# Side-chain preferences of an antibody Fv modelled against a GntR-type protein

The target was an HTH gntR-type domain-containing protein from Streptomycetaceae: MNIDRSVPVWPQVADELRRRLDAGRYAAGERFPGTVDIAAEFKVSQSTAQKAVVALRKEGLLYTVLGQGSFVAEK

The starting antibody Fv comprised a heavy chain (HC) and a light chain (LC): VH: QVQLVQSGAEVKKPGASVKVSCKASGYTFIFPAIHWVRQAPGQGLEWMGYIGLLLAITKYNEKFRGKATMTSDTSASTAYMELSSLRSDDTAVYYCARRDQTDYAFQYWGQGTTVTVSS VL: DIVMTQSPSTLSASVGDRVTITCKASQDIEKVLAWYQQKPGKAPKLLISDASKLQSGVPSRFSGSGSGTEFTLTISSLQPDDFATYFCQQYYKAPRTFGQGTKLEIK

Structure prediction before any mutation:
């Protein structure tokens, strides 16, 4: 994936993660990658990765289990 | 440690159905999906879909929609796959598999269940 | 669906040989590829995930490389335990798909 750093980065990360969710890379009810892993993969800050994850959660694509991280929601 | 144990081999006539089980054991606080993979004699591997053990959420490879029905029993930590209207080309070994916590590839596999469909 | 094509279909080699198995994807799958080893009558065993991540307990003579559409599995010095069939698998998108397999035989 190629990120255009001349425009806001976190929406591009969110778009790619949404594409992966829609593509069925992750099973519903499975643990989603943490922000550290996302930041490392996309070569972005943890705050950028967190913004993307928060956006996906607000869209109902992810949910949080306290102390366990983010999980893939049922569509 | 996670283990997947499948039910025993089955011999069926065409038109019958069969239900294969996959029991997960070992400690986990995550309910990952159980995936089903088939391997016809002398052939490669085909992903059939998955079922989540907690909420019974399914996703099917469209090739197997209508042929396979996946269910689960959360209290028994067991996934099931039923194959309906069996034909001779349904003869295969059927595996259950799942990922590890840190990886999305299939780290854990059941021993396989051979289903033979013959006249 | 993403088609995974392995080459060669059969490979004959001797103990001590360096062998390379290739897997080609019909579209860009980044590094989202696994390699499995399967012996007759046994379930597949995961060797490598994410194109190059060696799994715990897998001997270091196994290595993987590649990204995009072309991937390789290399065994640097073939051992008797390595004669098996090898499969690649993409998990970039559903349906997950496997290569047709490469049978590694003793020469």
């Amino acid at each position: 994936m190629n990120i255009d750093r001349s425009v806001p980065v976190w929406p591009q990360v969110a778009d790619e993660l949404r594409r992966r969710l829609d593509a069925g890379r992750y099973a519903a009810g499975e643990r989603f990658p943490g922000t550290v892993d996302i930041a490392a993969e996309f070569k972005v800050s943890q705050s950028t990765a967190q913004k993307a994850v928060v956006a996906l959660r607000k869209e109902g694509l992810l949910y949080t289990v306290l102390g366990q991280g983010s999980f893939v929601a049922e569509k | 440690q996670v283990q997947l144990v499948q039910s025993g081999a089955e011999v069926k006539k065409p038109g019958a159905s069969v239900k294969v089980s996959c029991k997960a054991s070992g400690y986990t606080f995550i309910f990952p999906a159980i995936h089903w993979v088939r391997q016809a004699p002398g052939q490669g591997l085909e992903w059939m879909g998955y079922i989540g053990l907690l909420l019974a959420i399914t996703k099917y490879n469209e090739k197997f929609r209508g042929k396979a029905t996946m269910t689960s029993d959360t209290s028994a930590s067991t996934a099931y796959m039923e194959l309906s209207s069996l034909r001779s080309d349904d003869t295969a070994v059927y595996y259950c598999a799942r990922r590890d916590q840190t990886d999305y590839a299939f780290q854990y596999w059941g021993q396989g269940t051979t289903v033979t469909v013959s006249s | 669906d993403i088609v995974m094509t392995q080459s060669p279909s059969t490979l004959s080699a001797s103990v001590g040989d360096r062998v390379t198995i290739t897997c080609k994807a019909s579209q860009d799958i980044e590094k989202v590829l696994a390699w499995y080893q399967q012996k007759p009558g046994k379930a597949p065993k995961l060797l490598i995930s994410d194109a190059s991540k060696l799994q715990s307990g897998v001997p270091s003579r196994f290595s993987g490389s590649g990204s995009g559409t072309e991937f390789t599995l290399t065994i640097s010095s073939l051992q008797p335990d390595d004669f098996a069939t090898y499969f690649c698998q993409q998990y970039y998108k559903a349906p997950r798909t496997f290569g047709q397999g490469t049978k590694l035989e003793i020469k």

The site spanned a helix bearing target Glu16, Arg19 and Ala23, the loop that followed it, and neighbouring strands. Initially, the LC lay against the helix and the beginning of the loop, while the HC met target Tyr26, Ala27, Ala28, Glu30 and Glu74. Numbering is sequential along each chain. All structures and binding outcomes were predicted from modelled interfaces, not measured.

## 1. LC Val32 to Thr

Mutating LC Val32 to Thr left predicted binding essentially unchanged, and the starting design remained the baseline. In CDR-L1, valine had rested against target Arg25, which threonine only grazed; elsewhere, HC Ala33 gained contact with target Glu30. Threonine's similar branched shape may have made it an adequate substitute.

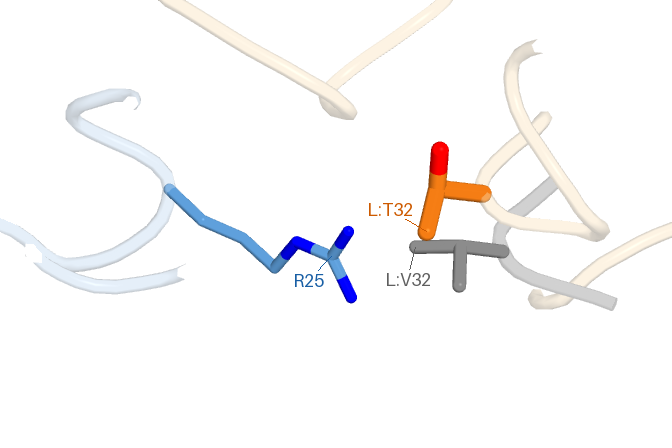
LC Val32 to Thr beside target Arg25, with the old side chain gray, the new one orange and the target blue. Each close-up shows one of several predicted models, with close polar atoms joined by dashes; some don't hold up in repeat predictions, and the text doesn't count them.

## 2. HC Phe29 to Leu and LC Glu30 to Ile

Together, HC Phe29 to Leu and LC Glu30 to Ile were predicted to be strongly deleterious and were discarded. The CDR-H1 phenylalanine had made no stable target contact, while the CDR-L1 glutamate lay near the like-charged target Glu16. Any relief of repulsion was apparently outweighed, but the mutant could not be placed reliably, and neither mutation could be blamed individually.

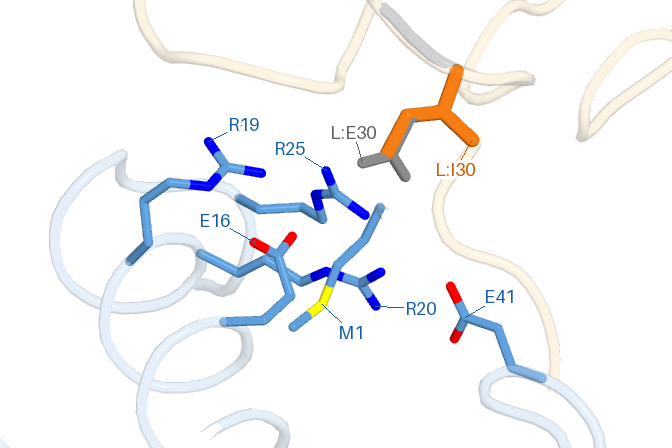
LC Glu30 to Ile, superimposed on the baseline pose, near target residues including Glu16, Arg19 and Arg25.

## 3. HC Arg99 to His

Predicted affinity was far lower with HC Arg99 to His, so arginine stayed. This CDR-H3 residue had lain against target Glu30 and formed a salt bridge with it. Histidine, shorter and mostly uncharged, probably could not sustain that pairing, although the mutant's binding geometry was uncertain.

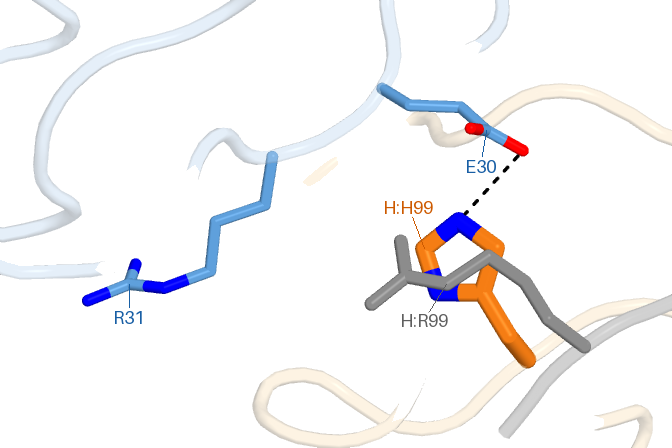
HC Arg99 to His with target Glu30 and Arg31.

## 4. HC Tyr50 to Ile

The HC Tyr50 to Ile mutant underperformed in silico and was set aside. In CDR-H2, tyrosine had contacted target Ala27 and hydrogen-bonded to the backbone of target Ala28. No dependable complex emerged for the mutant, but isoleucine lacks both the ring and the hydroxyl, which plausibly explained the loss.

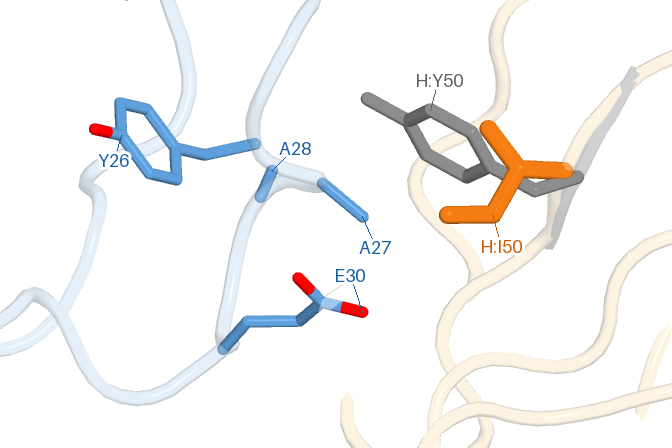
HC Tyr50 to Ile, overlaid on the baseline pose, with target Tyr26, Ala27, Ala28 and Glu30.

## 5. HC Ile30 to Thr

HC Ile30 to Thr was predicted to be neutral and was not adopted. The CDR-H1 isoleucine had brushed target Arg31, whereas threonine settled against target Phe71. Exchanging one contact for another seemingly brought no net advantage.

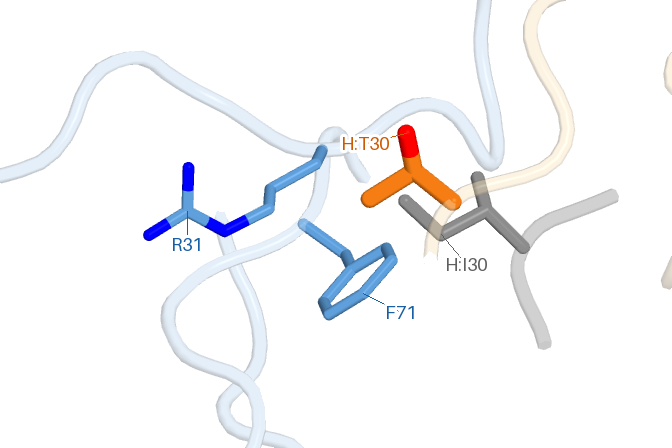
HC Ile30 to Thr with target Arg31 and Phe71.

## 6. HC Ile57 to Lys and LC Tyr91 to Gln

Combining HC Ile57 to Lys with LC Tyr91 to Gln reduced predicted binding, and the baseline stood. The CDR-H2 isoleucine had leaned on target Ala28 and Glu74, while the CDR-L3 tyrosine only skimmed target Arg25. Lysine might in principle pair with target Glu74, but no trustworthy arrangement was obtained, and either mutation could have caused the decline.

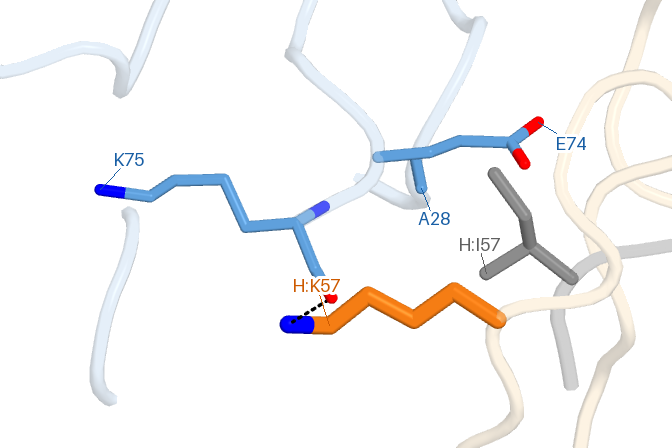
HC Ile57 to Lys with target Ala28, Glu74 and Lys75.

## 7. LC Val32 to Ala

LC Val32 to Ala was expected to reduce affinity and was rejected. The mutant's placement was unresolved, but alanine offers less surface than valine had presented to target Arg25. Since threonine was tolerated, bulk appeared more important here than strict hydrophobicity.

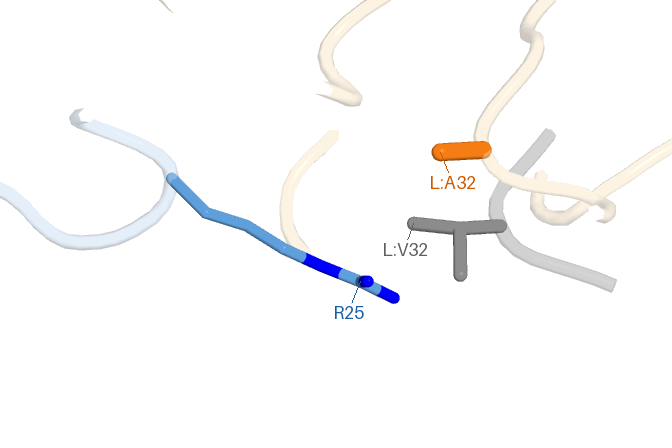
LC Val32 to Ala beside target Arg25.

## 8. HC Thr102 to Leu

With HC Thr102 to Leu, predicted affinity was lower, and threonine was retained. This CDR-H3 residue had no persistent target contact, and the mutant could not be positioned with confidence. The contacts therefore did not explain the result.

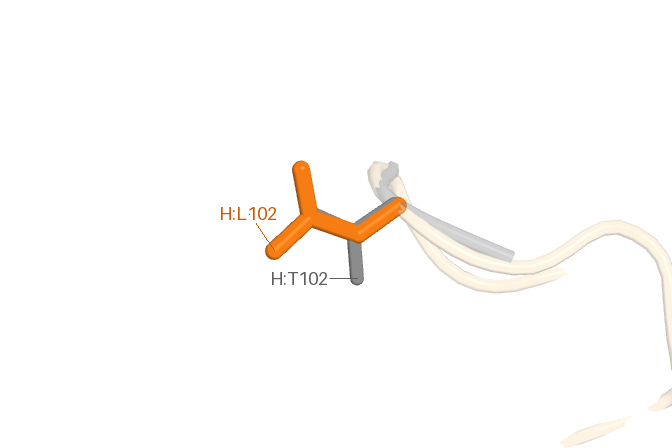
HC Thr102 to Leu, overlaid on the baseline pose, with no target residue near enough to draw.

## 9. LC Ala94 to Thr

The LC Ala94 to Thr mutant roughly matched the baseline in silico and did not replace it. Both CDR-L3 residues formed a backbone-to-backbone hydrogen bond with target Ala23 and sat against target Gly24. Such a bond needs no particular side chain, which may explain the tolerance.

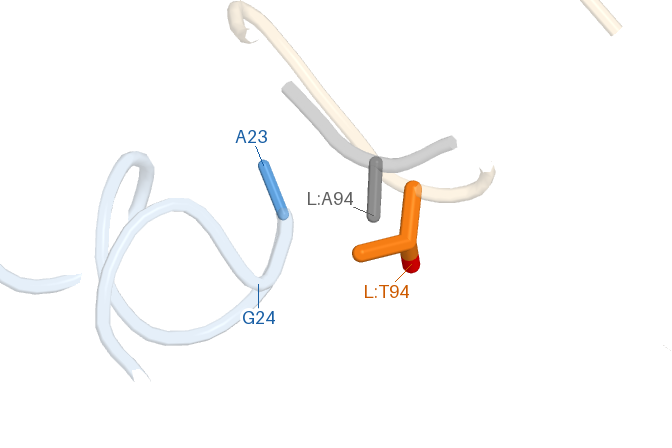
LC Ala94 to Thr with target Ala23 and Gly24.

## 10. HC Leu55 to Lys and LC Ala94 to Leu

Combining HC Leu55 to Lys with LC Ala94 to Leu improved predicted binding, and both entered the baseline. In CDR-H2, lysine lightly touched target Tyr63, where leucine had lacked a steady partner. LC Leu94 preserved the contacts with target Ala23 and Gly24, perhaps burying more nonpolar surface. The two contributions could not be separated.

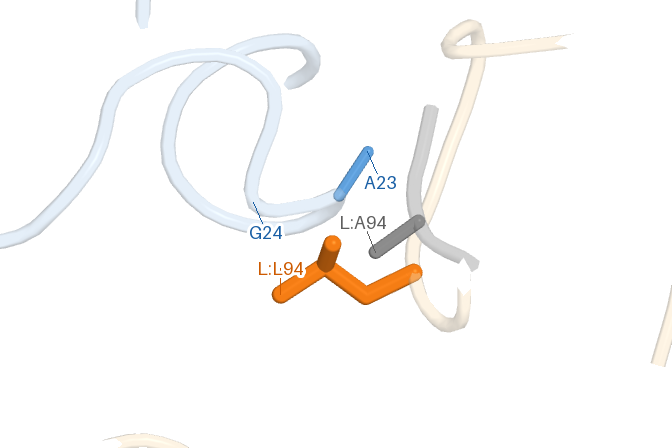
LC Ala94 to Leu with target Ala23 and Gly24.

## 11. HC Pro32 to Phe

HC Pro32 to Phe greatly outperformed the baseline in silico and was carried forward. Both residues made only glancing contact with target Glu30, but their CDR-H1 neighbours changed partners. HC Phe31 gained a main-chain hydrogen bond with target Arg31 and packing against target Arg31 and Gln68, while HC Phe29 left target Gln68 and HC Ile30 left target Phe71. Because proline constrains the backbone, its replacement may have let the loop fit better.

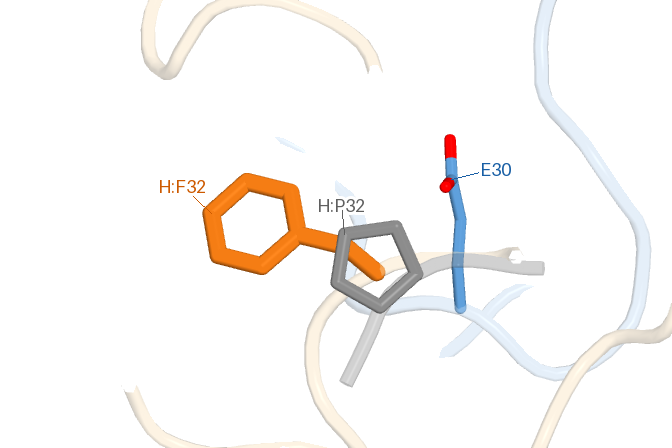
HC Pro32 to Phe beside target Glu30.

## 12. LC Glu30 to Asp and LC Lys93 to Ile

LC Glu30 to Asp with LC Lys93 to Ile was predicted to be neutral, and neither was kept. In this baseline, the glutamate formed a salt bridge with target Arg19 while lying near target Glu16. The shorter aspartate lost both attraction and repulsion, which possibly cancelled. In CDR-L3, isoleucine contacted target Ala23 as lysine had.

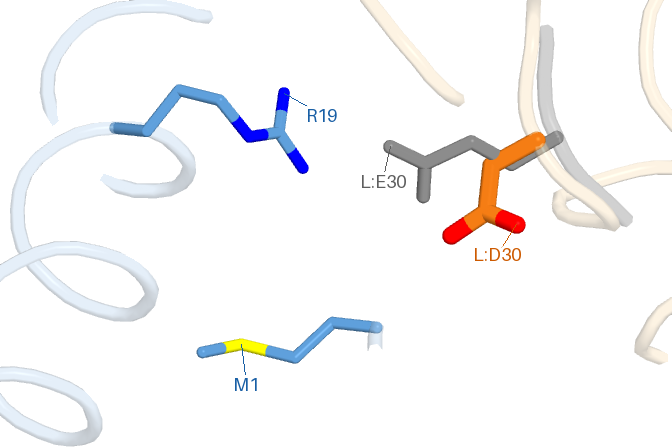
LC Glu30 to Asp with target Met1 and Arg19.

## 13. HC Leu54 to His

HC Leu54 to His was expected to enhance affinity and joined the baseline. The CDR-H2 leucine had lain against target Tyr63 and Phe71. Histidine kept both contacts, reached target Val65 and hydrogen-bonded to target Tyr63. Its backbone and that of HC Leu53 also gained hydrogen bonds to the backbone of target Gly29. A polar ring seemed well suited to this patch, which offered both aromatic surface and hydrogen-bonding partners.

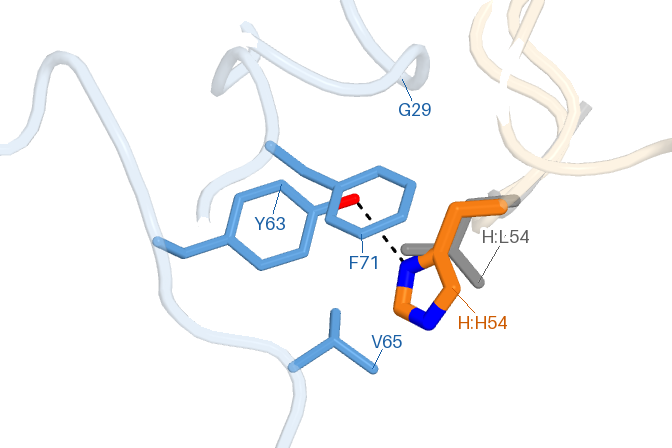
HC Leu54 to His with target Gly29, Tyr63, Val65 and Phe71.

## 14. HC Phe31 to Leu

Predicted binding was about the same after HC Phe31 to Leu, so phenylalanine remained. Leucine preserved the backbone hydrogen bond and packing with target Arg31 but gave up target Gln68 and Phe71. Those additional ring contacts thus appeared dispensable.

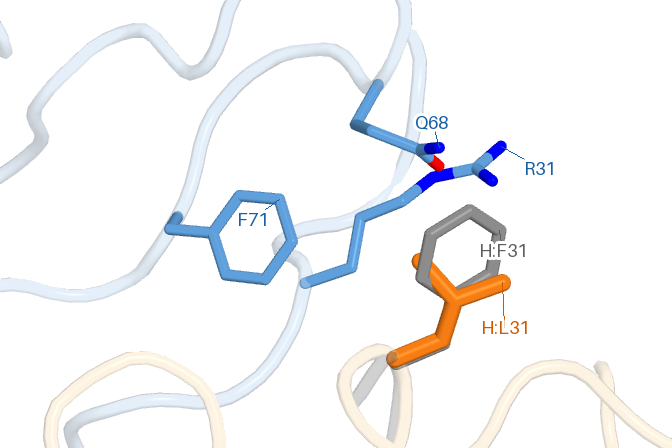
HC Phe31 to Leu with target Arg31, Gln68 and Phe71.

## 15. HC Leu53 to Tyr and HC Arg99 to Tyr

The mutant carrying HC Leu53 to Tyr and HC Arg99 to Tyr underperformed in silico and was dropped. HC Tyr53 maintained the backbone bond with target Gly29. HC Tyr99 still lay against target Glu30, but traded arginine's salt bridge and its bond to the target Arg31 backbone for hydrogen bonds to target Glu30 and the backbones of target Arg25 and Ala27.

HC His54, Gln101 and Tyr104 gained contacts, whereas HC Ala33 lost its packing against target Glu30, and LC Glu30 lost a salt bridge with target Arg25. The missing charge pairs may have outweighed the additions, consistent with mutant 3, although neither mutation was tested alone.

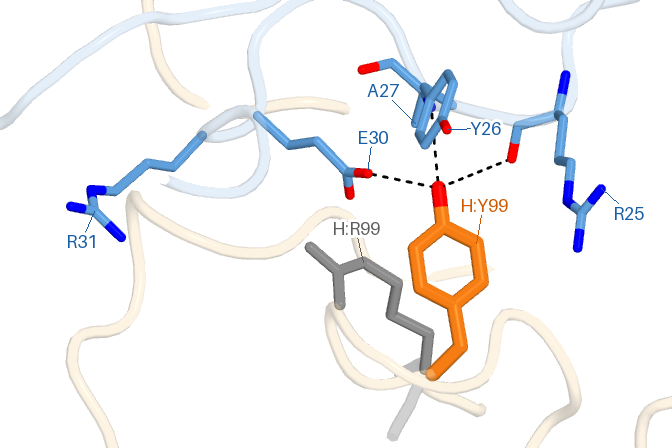
HC Arg99 to Tyr with target Arg25, Tyr26, Ala27, Glu30 and Arg31.

## 16. LC Leu94 to Asp

LC Leu94 to Asp was predicted to be deleterious and was not retained. The contacts with target Ala23 and Gly24 persisted, and LC Arg96 gained a hydrogen bond to the target Arg25 backbone, so contacts alone gave no explanation. As alanine, threonine and leucine had all been accommodated, the cost may have come from partly burying a negative charge.

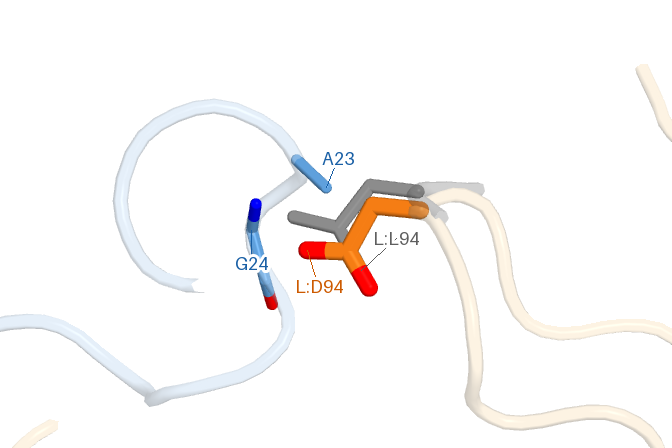
LC Leu94 to Asp with target Ala23 and Gly24.

## What the predictions favored

Mutant 13 was the best design overall, with far higher predicted affinity than the start. It carried HC Pro32 to Phe, HC Leu54 to His, HC Leu55 to Lys and LC Ala94 to Leu, and its interface was modelled with confidence.

Its sequence was: VH: QVQLVQSGAEVKKPGASVKVSCKASGYTFIFFAIHWVRQAPGQGLEWMGYIGLHKAITKYNEKFRGKATMTSDTSASTAYMELSSLRSDDTAVYYCARRDQTDYAFQYWGQGTTVTVSS VL: DIVMTQSPSTLSASVGDRVTITCKASQDIEKVLAWYQQKPGKAPKLLISDASKLQSGVPSRFSGSGSGTEFTLTISSLQPDDFATYFCQQYYKLPRTFGQGTKLEIK

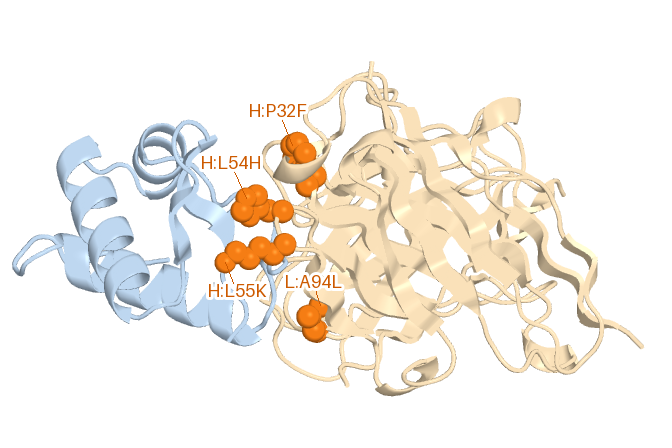
The final complex, with the target pale blue, the binder pale orange and side chains differing from the start as orange spheres.

Along the target loop, the predictions favored arginine at HC 99 to pair with target Glu30, tyrosine at HC 50 to reach the target Ala28 backbone, and a valine-sized residue at LC 32 beside target Arg25. Against the strands, they preferred histidine's polar ring at HC 54. Backbone hydrogen bonds from HC 31, 33, 53 and 54 and LC 94 also supported the modelled interface, and phenylalanine was strongly preferred to proline at HC 32, probably through loop shape. HC 31 accepted either phenylalanine or leucine, while LC Leu94 and HC Lys55 were favored as a pair.

The predictions argued against removing the charge at HC 99, replacing the ring at HC 50 with isoleucine, shrinking LC 32, or placing aspartate at LC 94 or leucine at HC 102.